# Mutating a minibinder against a Malassezia Roadblock/LAMTOR2 domain-containing protein

Target sequence: MASAVPRPGEAPDEAVQILAHLTQHRQVRGCVTLTTDGRVLWSGGAAFVAGEGEATDALERVVQFVRDMLDVVTRHVDEVEADDELSLLRVRTKKYELLVTPSQKYVLVVMQEPGSG

Starting binder sequence: GVTESDKVNAIIELYAPFRILKRENPEELSEEEMIRRGKKALKEKFGFSDSEIEELSSQIEEAYRLFRALFQ

In silico complex, binder last:
């Protein structure tokens, strides 16, 4: 068993358990937790983690996409209305949907099927 | 009715309300109170009915616990 206390830069144990449970929903392809500077703390789900625990190419591409989107959005959101902050970024494409929610310490990213209907 | 997408979205959609509640209540509200206010936020802001909130109860609880874990 690894250390019971999270190392610096690791997602808290409770968060990992909930995120793993979130990936069990059938429309969820994967989840990733990033630091605010874009480093991966945890990833899960078939889209992001291969059978031997290796990060997939999709994880790297999604993380880079999320980093670029957040970089642009967070620089400008308070220019639209002062003292505002991004709470949720939702991207729906023909093939997937990303749900991105930043906090002061982390960024939660969920990749799911593009709408159930 | 509540879709599977609604269940995942409930977890994510509650992040902003929980951030606001934590910022406005530095003495920290109890888990029960945070969950109660999360349910209220879903009803008021996103149009969920009482029965839909009931169906989402476990997801709302998970959302709060995830929020708490990521904020600590």
């Amino acid at each position: 068993m690894a250390s019971a206390v999270p190392r610096p830069g690791e997602a808290p144990d409770e968060a990992v358990q909930i995120l793993a449970h979130l990936t069990q929903h059938r429309q969820v392809r994967g989840c990733v937790t990033l630091t605010t500077d874009g480093r991966v703390l945890w990833s899960g789900g078939a889209a992001f983690v291969a059978g031997e625990g290796e990060a997939t190419d999709a994880l790297e591409r999604v993380v880079q996409f999320v980093r670029d989107m957040l970089d642009v959005v967070t620089r400008h959101v308070d220019e639209v209305e002062a003292d505002d902050e991004l709470s949720l970024l939702r991207v729906r494409t023909k093939k997937y949907e990303l749900l991105v929610t930043p906090s002061q310490k982390y960024v939660l990213v969920v990749m799911q099927e593009p709408g159930s209907g | 009715g509540v879709t599977e997408s609604d269940k995942v979205n409930a977890i994510i959609e509650l992040y902003a309300p929980f951030r606001i509640l934590k910022r406005e209540n530095p003495e920290e509200l109890s888990e029960e109170e945070m969950i109660r206010r999360g349910k209220k936020a879903l009803k008021e802001k996103f149009g969920f009915s009482d029965s839909e909130i009931e169906e989402l109860s476990s997801q709302i609880e998970e959302a709060y616990r995830l929020f708490r874990a990521l904020f600590q």

All structures and binding effects described here are predicted by computation, not measured in a laboratory.

## I11F/A69I

Binder Ile11, in helix 1, only grazes target Leu22, while Ala69, in helix 3, rests against target Ala15. Where does I11F/A69I land relative to the starting design?

Far above it in predicted binding, so it becomes the template, the best design so far and the basis for further mutations. Phe11 lies against target Ile18 and Leu22, and Ile69 spans Pro12, Glu14 and Ala15. The larger side chains probably cover this mostly nonpolar stretch more fully, though their separate contributions are unknown.

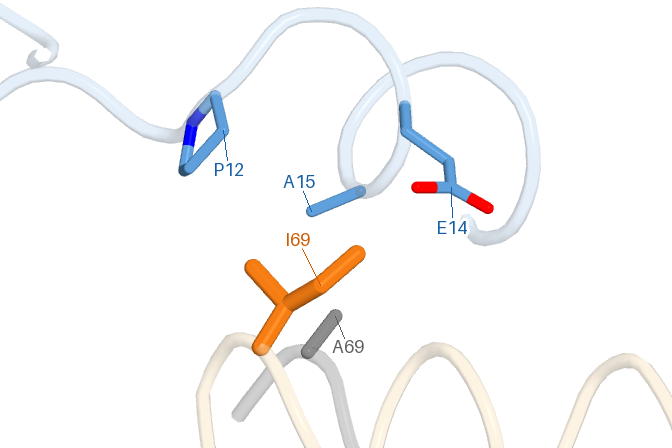
A69I beside target Pro12, Glu14 and Ala15, with the old side chain gray, the new one orange and target residues blue. Each close-up shows one of several predicted models, with close polar atoms joined by dashes; the discussion ignores those that don't recur across predictions.

## E4K

Early in helix 1, binder Glu4 hydrogen-bonds to target His25 and makes a backbone hydrogen bond with Gln27. Does E4K push affinity up or down?

Sharply down, by prediction, and the template stays. The variant cannot be placed reliably on the target. Lysine reverses the charge and cannot accept a hydrogen bond through its side chain, which may undo the pairing with His25.

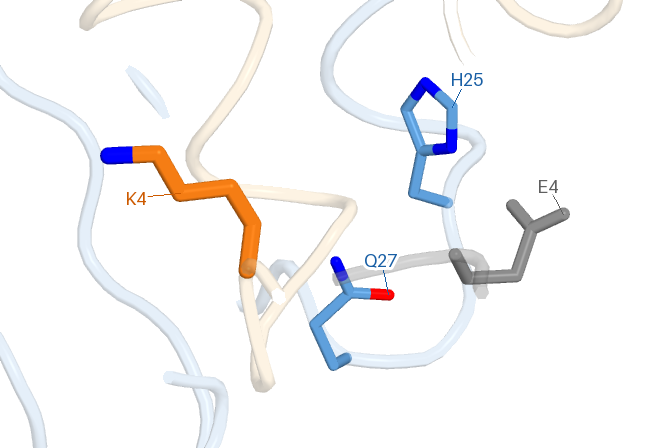
E4K laid onto the earlier design's pose, near target His25 and Gln27.

## V8D/N9D

Binder Val8 nestles among target Leu22, His25 and Val28, and Asn9 hydrogen-bonds to Arg90 and the Ser116 backbone. Would I regret ordering V8D/N9D?

Probably, since predicted binding is much worse. Neither aspartate keeps a steady contact, the binder shifts, and its Glu4 and Lys7 lose hold of target His25. Burying a charge at Val8's nonpolar site is a likely cost, although Asp9 may share the blame.

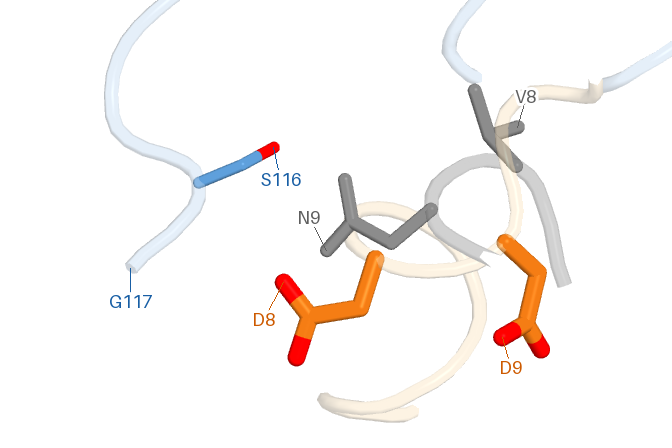
V8D/N9D with the old binder laid onto the new pose, showing target Ser116 and Gly117.

## L66D

In helix 3, binder Leu66 sits against target Ala15, Ile18 and Leu19. After L66D, how well does the binder bind?

Much less well, the prediction says, and no dependable binding arrangement emerges. These helical target residues offer only hydrocarbon side chains, so aspartate would presumably give up its surrounding water without gaining a polar partner.

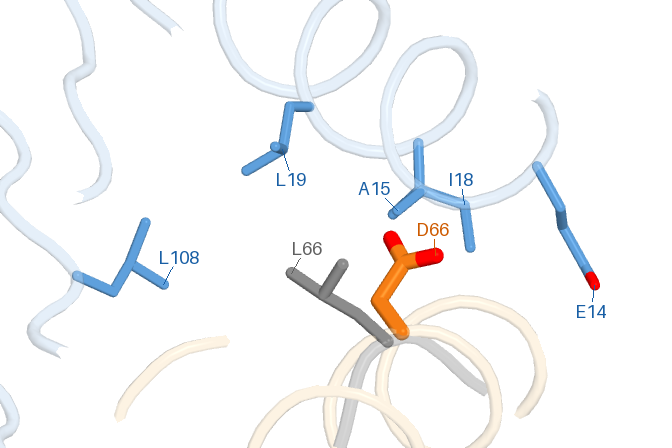
L66D laid onto the earlier design's pose, near target Ala15, Ile18 and Leu19.

## F11M/I69L

Binder Phe11 covers target Ile18 and Leu22, and Ile69 touches Pro12, Glu14 and Ala15. How does F11M/I69L compare with the template?

It is predicted to fall far below, so Phe11 and Ile69 remain. Met11 only brushes its neighbors, and Leu69 keeps target Glu14 and Ala15 but misses Pro12. Both replacements are hydrophobic, which suggests that shape also matters at one or both positions.

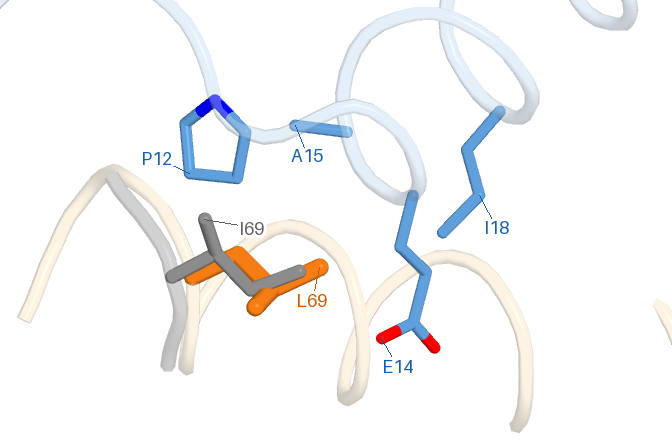
I69L beside target Pro12, Glu14, Ala15 and Ile18.

## R19H

From helix 1, binder Arg19 hydrogen-bonds to target Thr101 and the backbones of Ser87 and Pro102. Which way does R19H move affinity?

Down, according to the prediction, so arginine stays. His19 makes just a glancing contact with target Pro102. It is probably too short to replace arginine, whose long side chain carries several hydrogen-bond donors out to these partners.

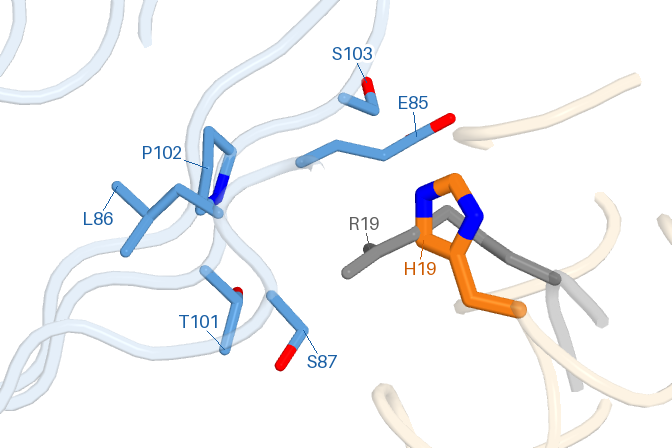
R19H near target Ser87, Thr101 and Pro102.

## K7L/L70V

Binder Lys7 leans on target His25, while Leu70, near the end of helix 3, touches Ala15 and Tyr106. Is K7L/L70V an order I would regret?

Most likely, as computed binding drops steeply and the variant's position on the target is uncertain. Leucine removes a charge beside His25, and valine has less reach and suits a helix less well than leucine. Either could be responsible.

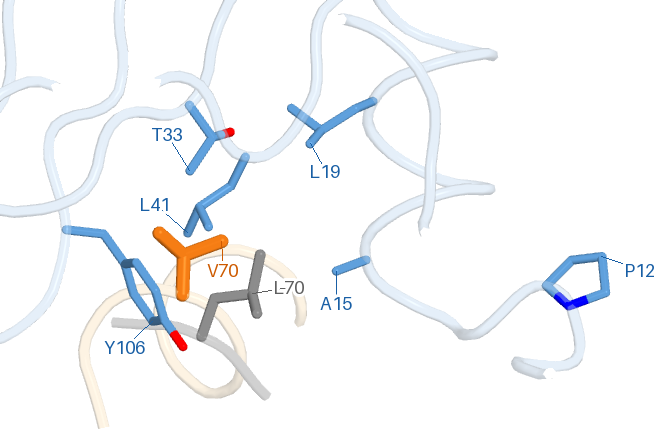
L70V near target Ala15, Leu41 and Tyr106.

## I12V

Binder Ile12, in helix 1, meets Leu99, Leu108 and Val110 on the target's strands. How well does the binder hold on after I12V?

Better than before, by prediction, and this variant becomes the template. Val12 retains only target Leu99, while binder Glu13 gains contact with Leu88. Trimming a carbon may let the helix settle more comfortably, but the contacts alone do not explain the gain.

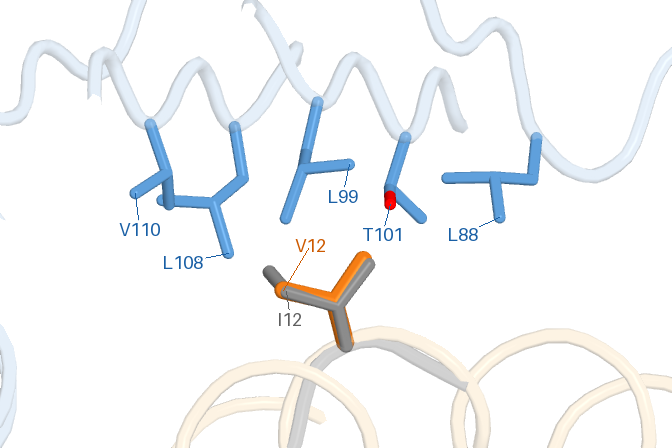
I12V among target Leu88, Leu99, Leu108 and Val110.

## F71N

At the end of helix 3, binder Phe71 fits against target Thr33, Ser103, Tyr106, Val107 and Leu108. Where does F71N stand against the template?

Below it in predicted binding, so it is set aside. Asn71 hydrogen-bonds to target Ser103 but gives up the ring's other contacts, and binder Ile69 and Leu70 lose some of theirs. The new bond, along with added contacts in helix 1, apparently cannot repay that lost packing.

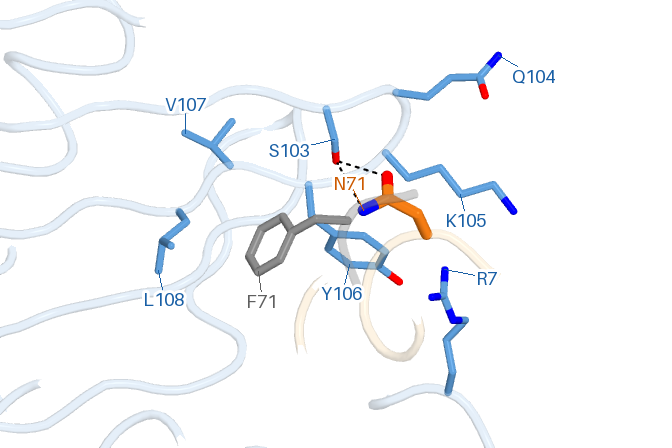
F71N near target Ser103, Tyr106, Val107 and Leu108.

## L66I/F71Y

Binder Leu66 contacts target Ala15, Ile18 and Leu19, and Phe71 occupies the site by Tyr106 and Leu108. Would you expect L66I/F71Y to raise or lower affinity?

It lowers predicted affinity greatly and is not kept. Ile66 has the same partners as leucine, but Tyr71 touches only target Ser103, and binder Leu70 loses Ala15 and Leu41. Tyrosine's hydroxyl may not fit where phenylalanine does, though isoleucine's different branching could also contribute.

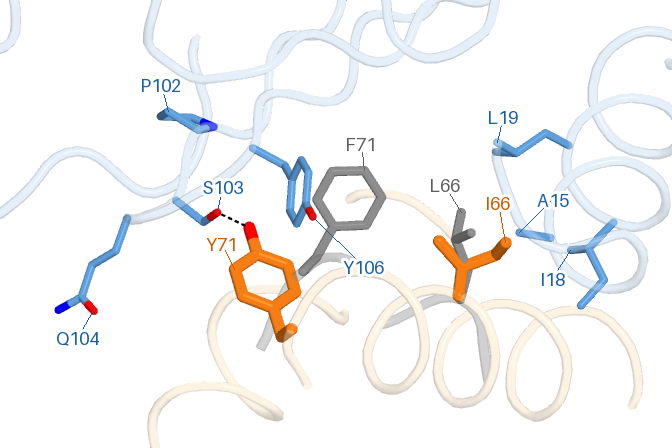
L66I/F71Y with target Ala15, Ile18, Leu19, Ser103 and Tyr106.

## K7T

Binder Lys7 lies along target His25, in a loop just past the target's helix. Would ordering K7T be a mistake for binding?

Probably, because the predicted loss is large. Thr7 still touches His25; binder Asn9 gains a hydrogen bond to target Gln112, while Ser5 loses one to the Ser116 backbone. These small changes hardly explain the drop, though threonine's weaker preference for helices might play a part.

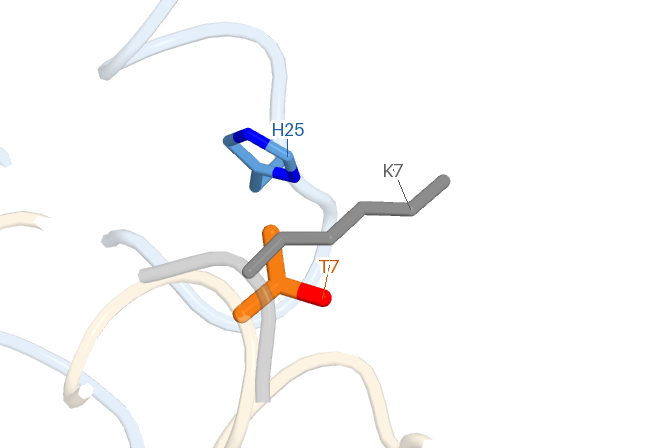
K7T beside target His25.

## K7T/E13D

The template's Lys7 touches target His25, and its Glu13 contacts Leu88 and forms a salt bridge with Arg90. What becomes of binding after K7T/E13D?

It is predicted to be much weaker, and neither mutation carries forward. Thr7 stays on His25, while the shorter Asp13 keeps the salt bridge but loses Leu88. Since K7T alone already causes a large predicted loss, little can be concluded about E13D.

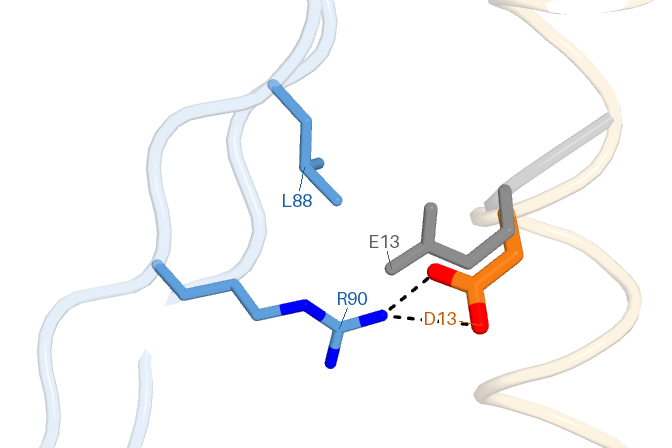
E13D beside target Leu88 and Arg90.

## F71Q

Binder Phe71 spreads its ring across target Thr33, Ser103 and Tyr106 through Leu108. Does F71Q land above or below the template?

Below, in the prediction, so the template holds. Like asparagine, Gln71 hydrogen-bonds to target Ser103 and leaves the rest of the site, while binder Leu70 loses Ala15 and Leu41. A longer amide still seems a poor substitute for a flat, nonpolar ring.

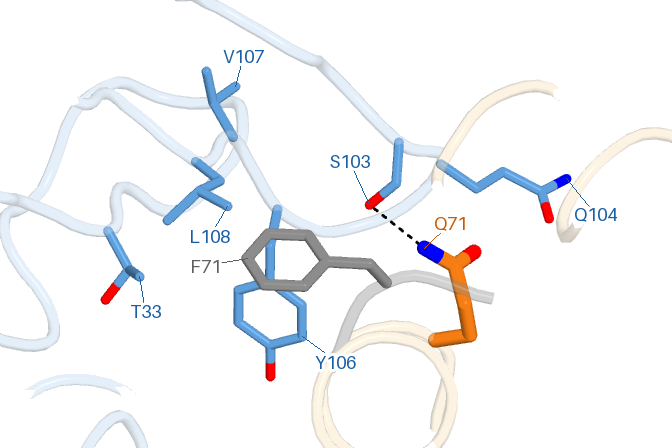
F71Q near target Thr33, Ser103, Tyr106 and Leu108.

## R19K

In the current template, binder Arg19 forms a salt bridge with target Glu85 and a hydrogen bond to the Pro102 backbone. What is your view of R19K, up or down?

Predicted affinity goes down, and Arg19 is retained. Lys19 keeps the backbone bond but loses the salt bridge, and contacts slip elsewhere, including binder Tyr15 with target Thr101. Charge alone seems insufficient, perhaps because arginine's broad tip can engage both partners at once.

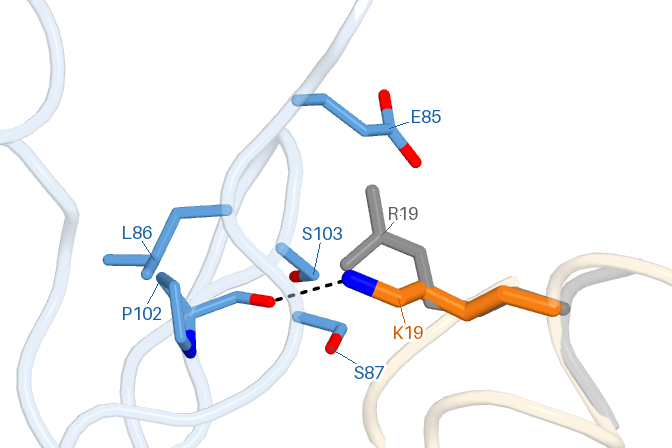
R19K near target Glu85 and Pro102.

## E62R/L66F

In helix 3, binder Glu62 touches target Ile18 and hydrogen-bonds to His21, while Leu66 covers Ala15, Ile18 and Leu19. Might I regret choosing E62R/L66F?

Probably, as modelled binding gets worse. Arg62 preserves glutamate's contacts and Phe66 adds target Leu108. Binder Phe11 and Gln59 also gain contacts, although Leu70 loses target Leu41. The contacts do not account for the decline, and neither mutation can be singled out.

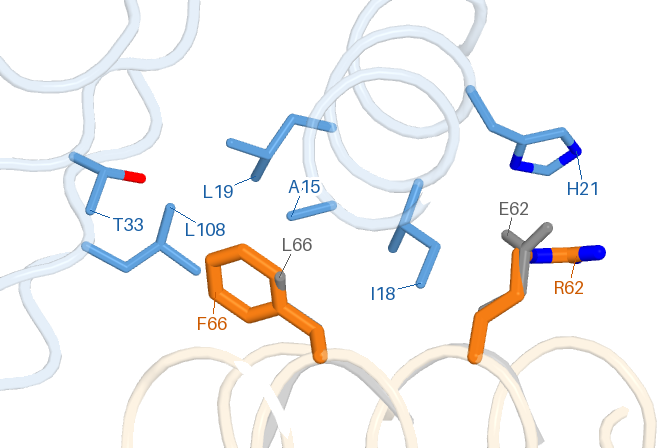
E62R/L66F with target Ala15, Ile18, Leu19, His21 and Leu108.

## K7R/V8S

Binder Lys7 and Val8 both meet target His25, with Val8 also against Leu22 and Val28. After K7R/V8S, how strong is binding?

Far weaker by prediction, with no trustworthy placement on the target. Small, polar serine would leave Val8's nonpolar site poorly filled, a plausible cause. Arginine keeps the charge at position 7, but that does not prove it harmless.

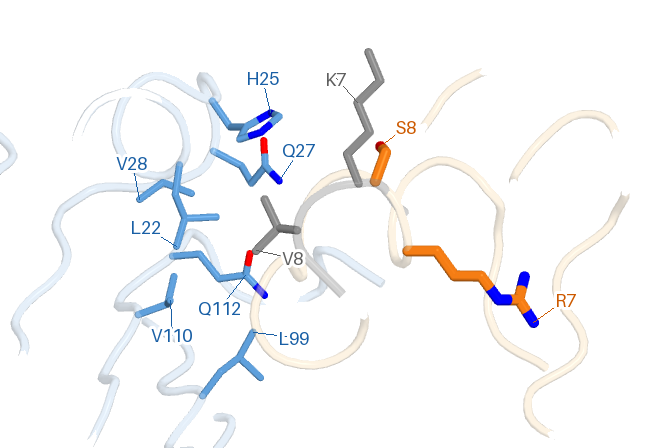
K7R/V8S laid onto the earlier design's pose, near target Leu22, His25 and Val28.

## L66K

Binder Leu66 faces the patch formed by target Ala15, Ile18 and Leu19. Where does L66K fall relative to the template?

Far beneath it in computed binding, and it is dropped. As with aspartate, the modelled complex is unreliable. A charge of either sign appears ill-suited to this hydrophobic patch.

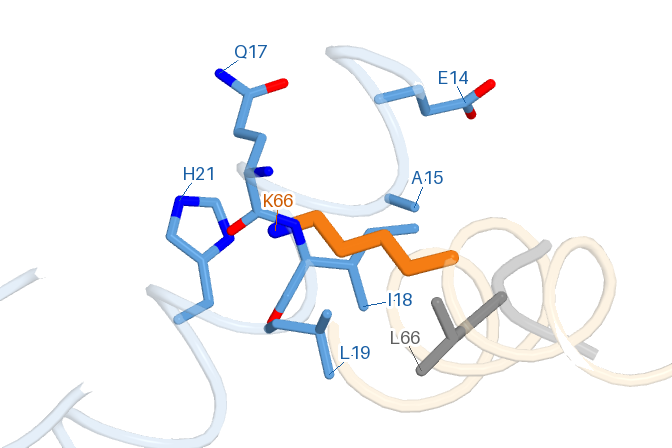
L66K laid onto the earlier design's pose, near target Ala15, Ile18 and Leu19.

## F71T

Binder Phe71 contacts target Thr33, Ser103, Tyr106, Val107 and Leu108. Does F71T send affinity higher or lower?

Lower, the prediction indicates, so phenylalanine stays. Thr71 merely skims target Ser103, Lys105 and Tyr106. Binder Gln72 gains a backbone hydrogen bond with Lys105, but Leu70 again loses Ala15 and Leu41, suggesting that the ring helps seat its neighbor too.

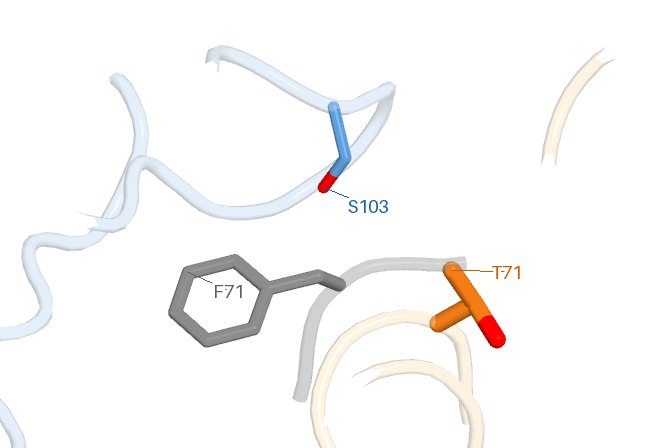
F71T with the old binder laid onto the new pose, showing target Ser103.

## The final design

The best design carries I11F/I12V/A69I and is predicted to bind far better than the starting binder, with a confidently modelled interface.

Final binder sequence: GVTESDKVNAFVELYAPFRILKRENPEELSEEEMIRRGKKALKEKFGFSDSEIEELSSQIEEAYRLFRILFQ

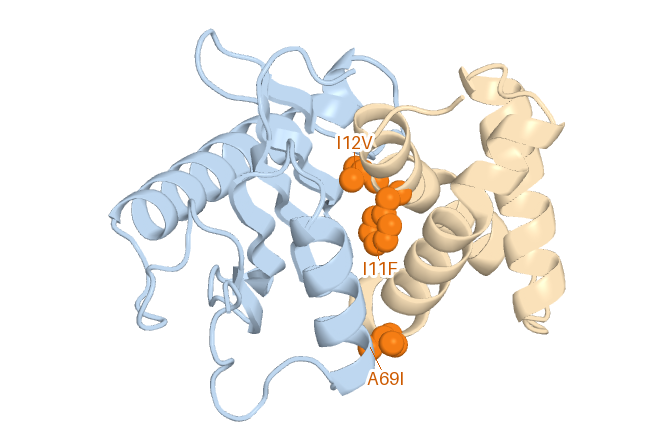
The whole final complex, with the target pale blue, the binder pale orange and side chains that differ from the start as orange spheres.

## What does this target want from a binder?

The predictions favor closely fitted hydrophobic side chains on helices 1 and 3. Binder Val8, Phe11, Leu66 and Ile69 cover the target from Pro12 to Val28, with Phe11 and Ile69 supported as a pair. Leu70 and Phe71 meet the surface around target Tyr106. Size seems to matter in both directions, since valine is predicted to outperform isoleucine at position 12, facing target Leu99.

Around this core, the predictions favor keeping binder Glu4 and Lys7 at target His25, and Arg19 between Glu85 and the Pro102 backbone. Binder Asn9 and Glu13 pair with target Arg90, and Glu62 with His21, though none is tested alone.

The predictions argue against charge at position 66, small or polar replacements for Phe71 and, less directly, polar residues at position 8. They also caution against assuming that a similar side chain, such as lysine for Arg19, will serve as well, or that extra contacts will raise predicted affinity.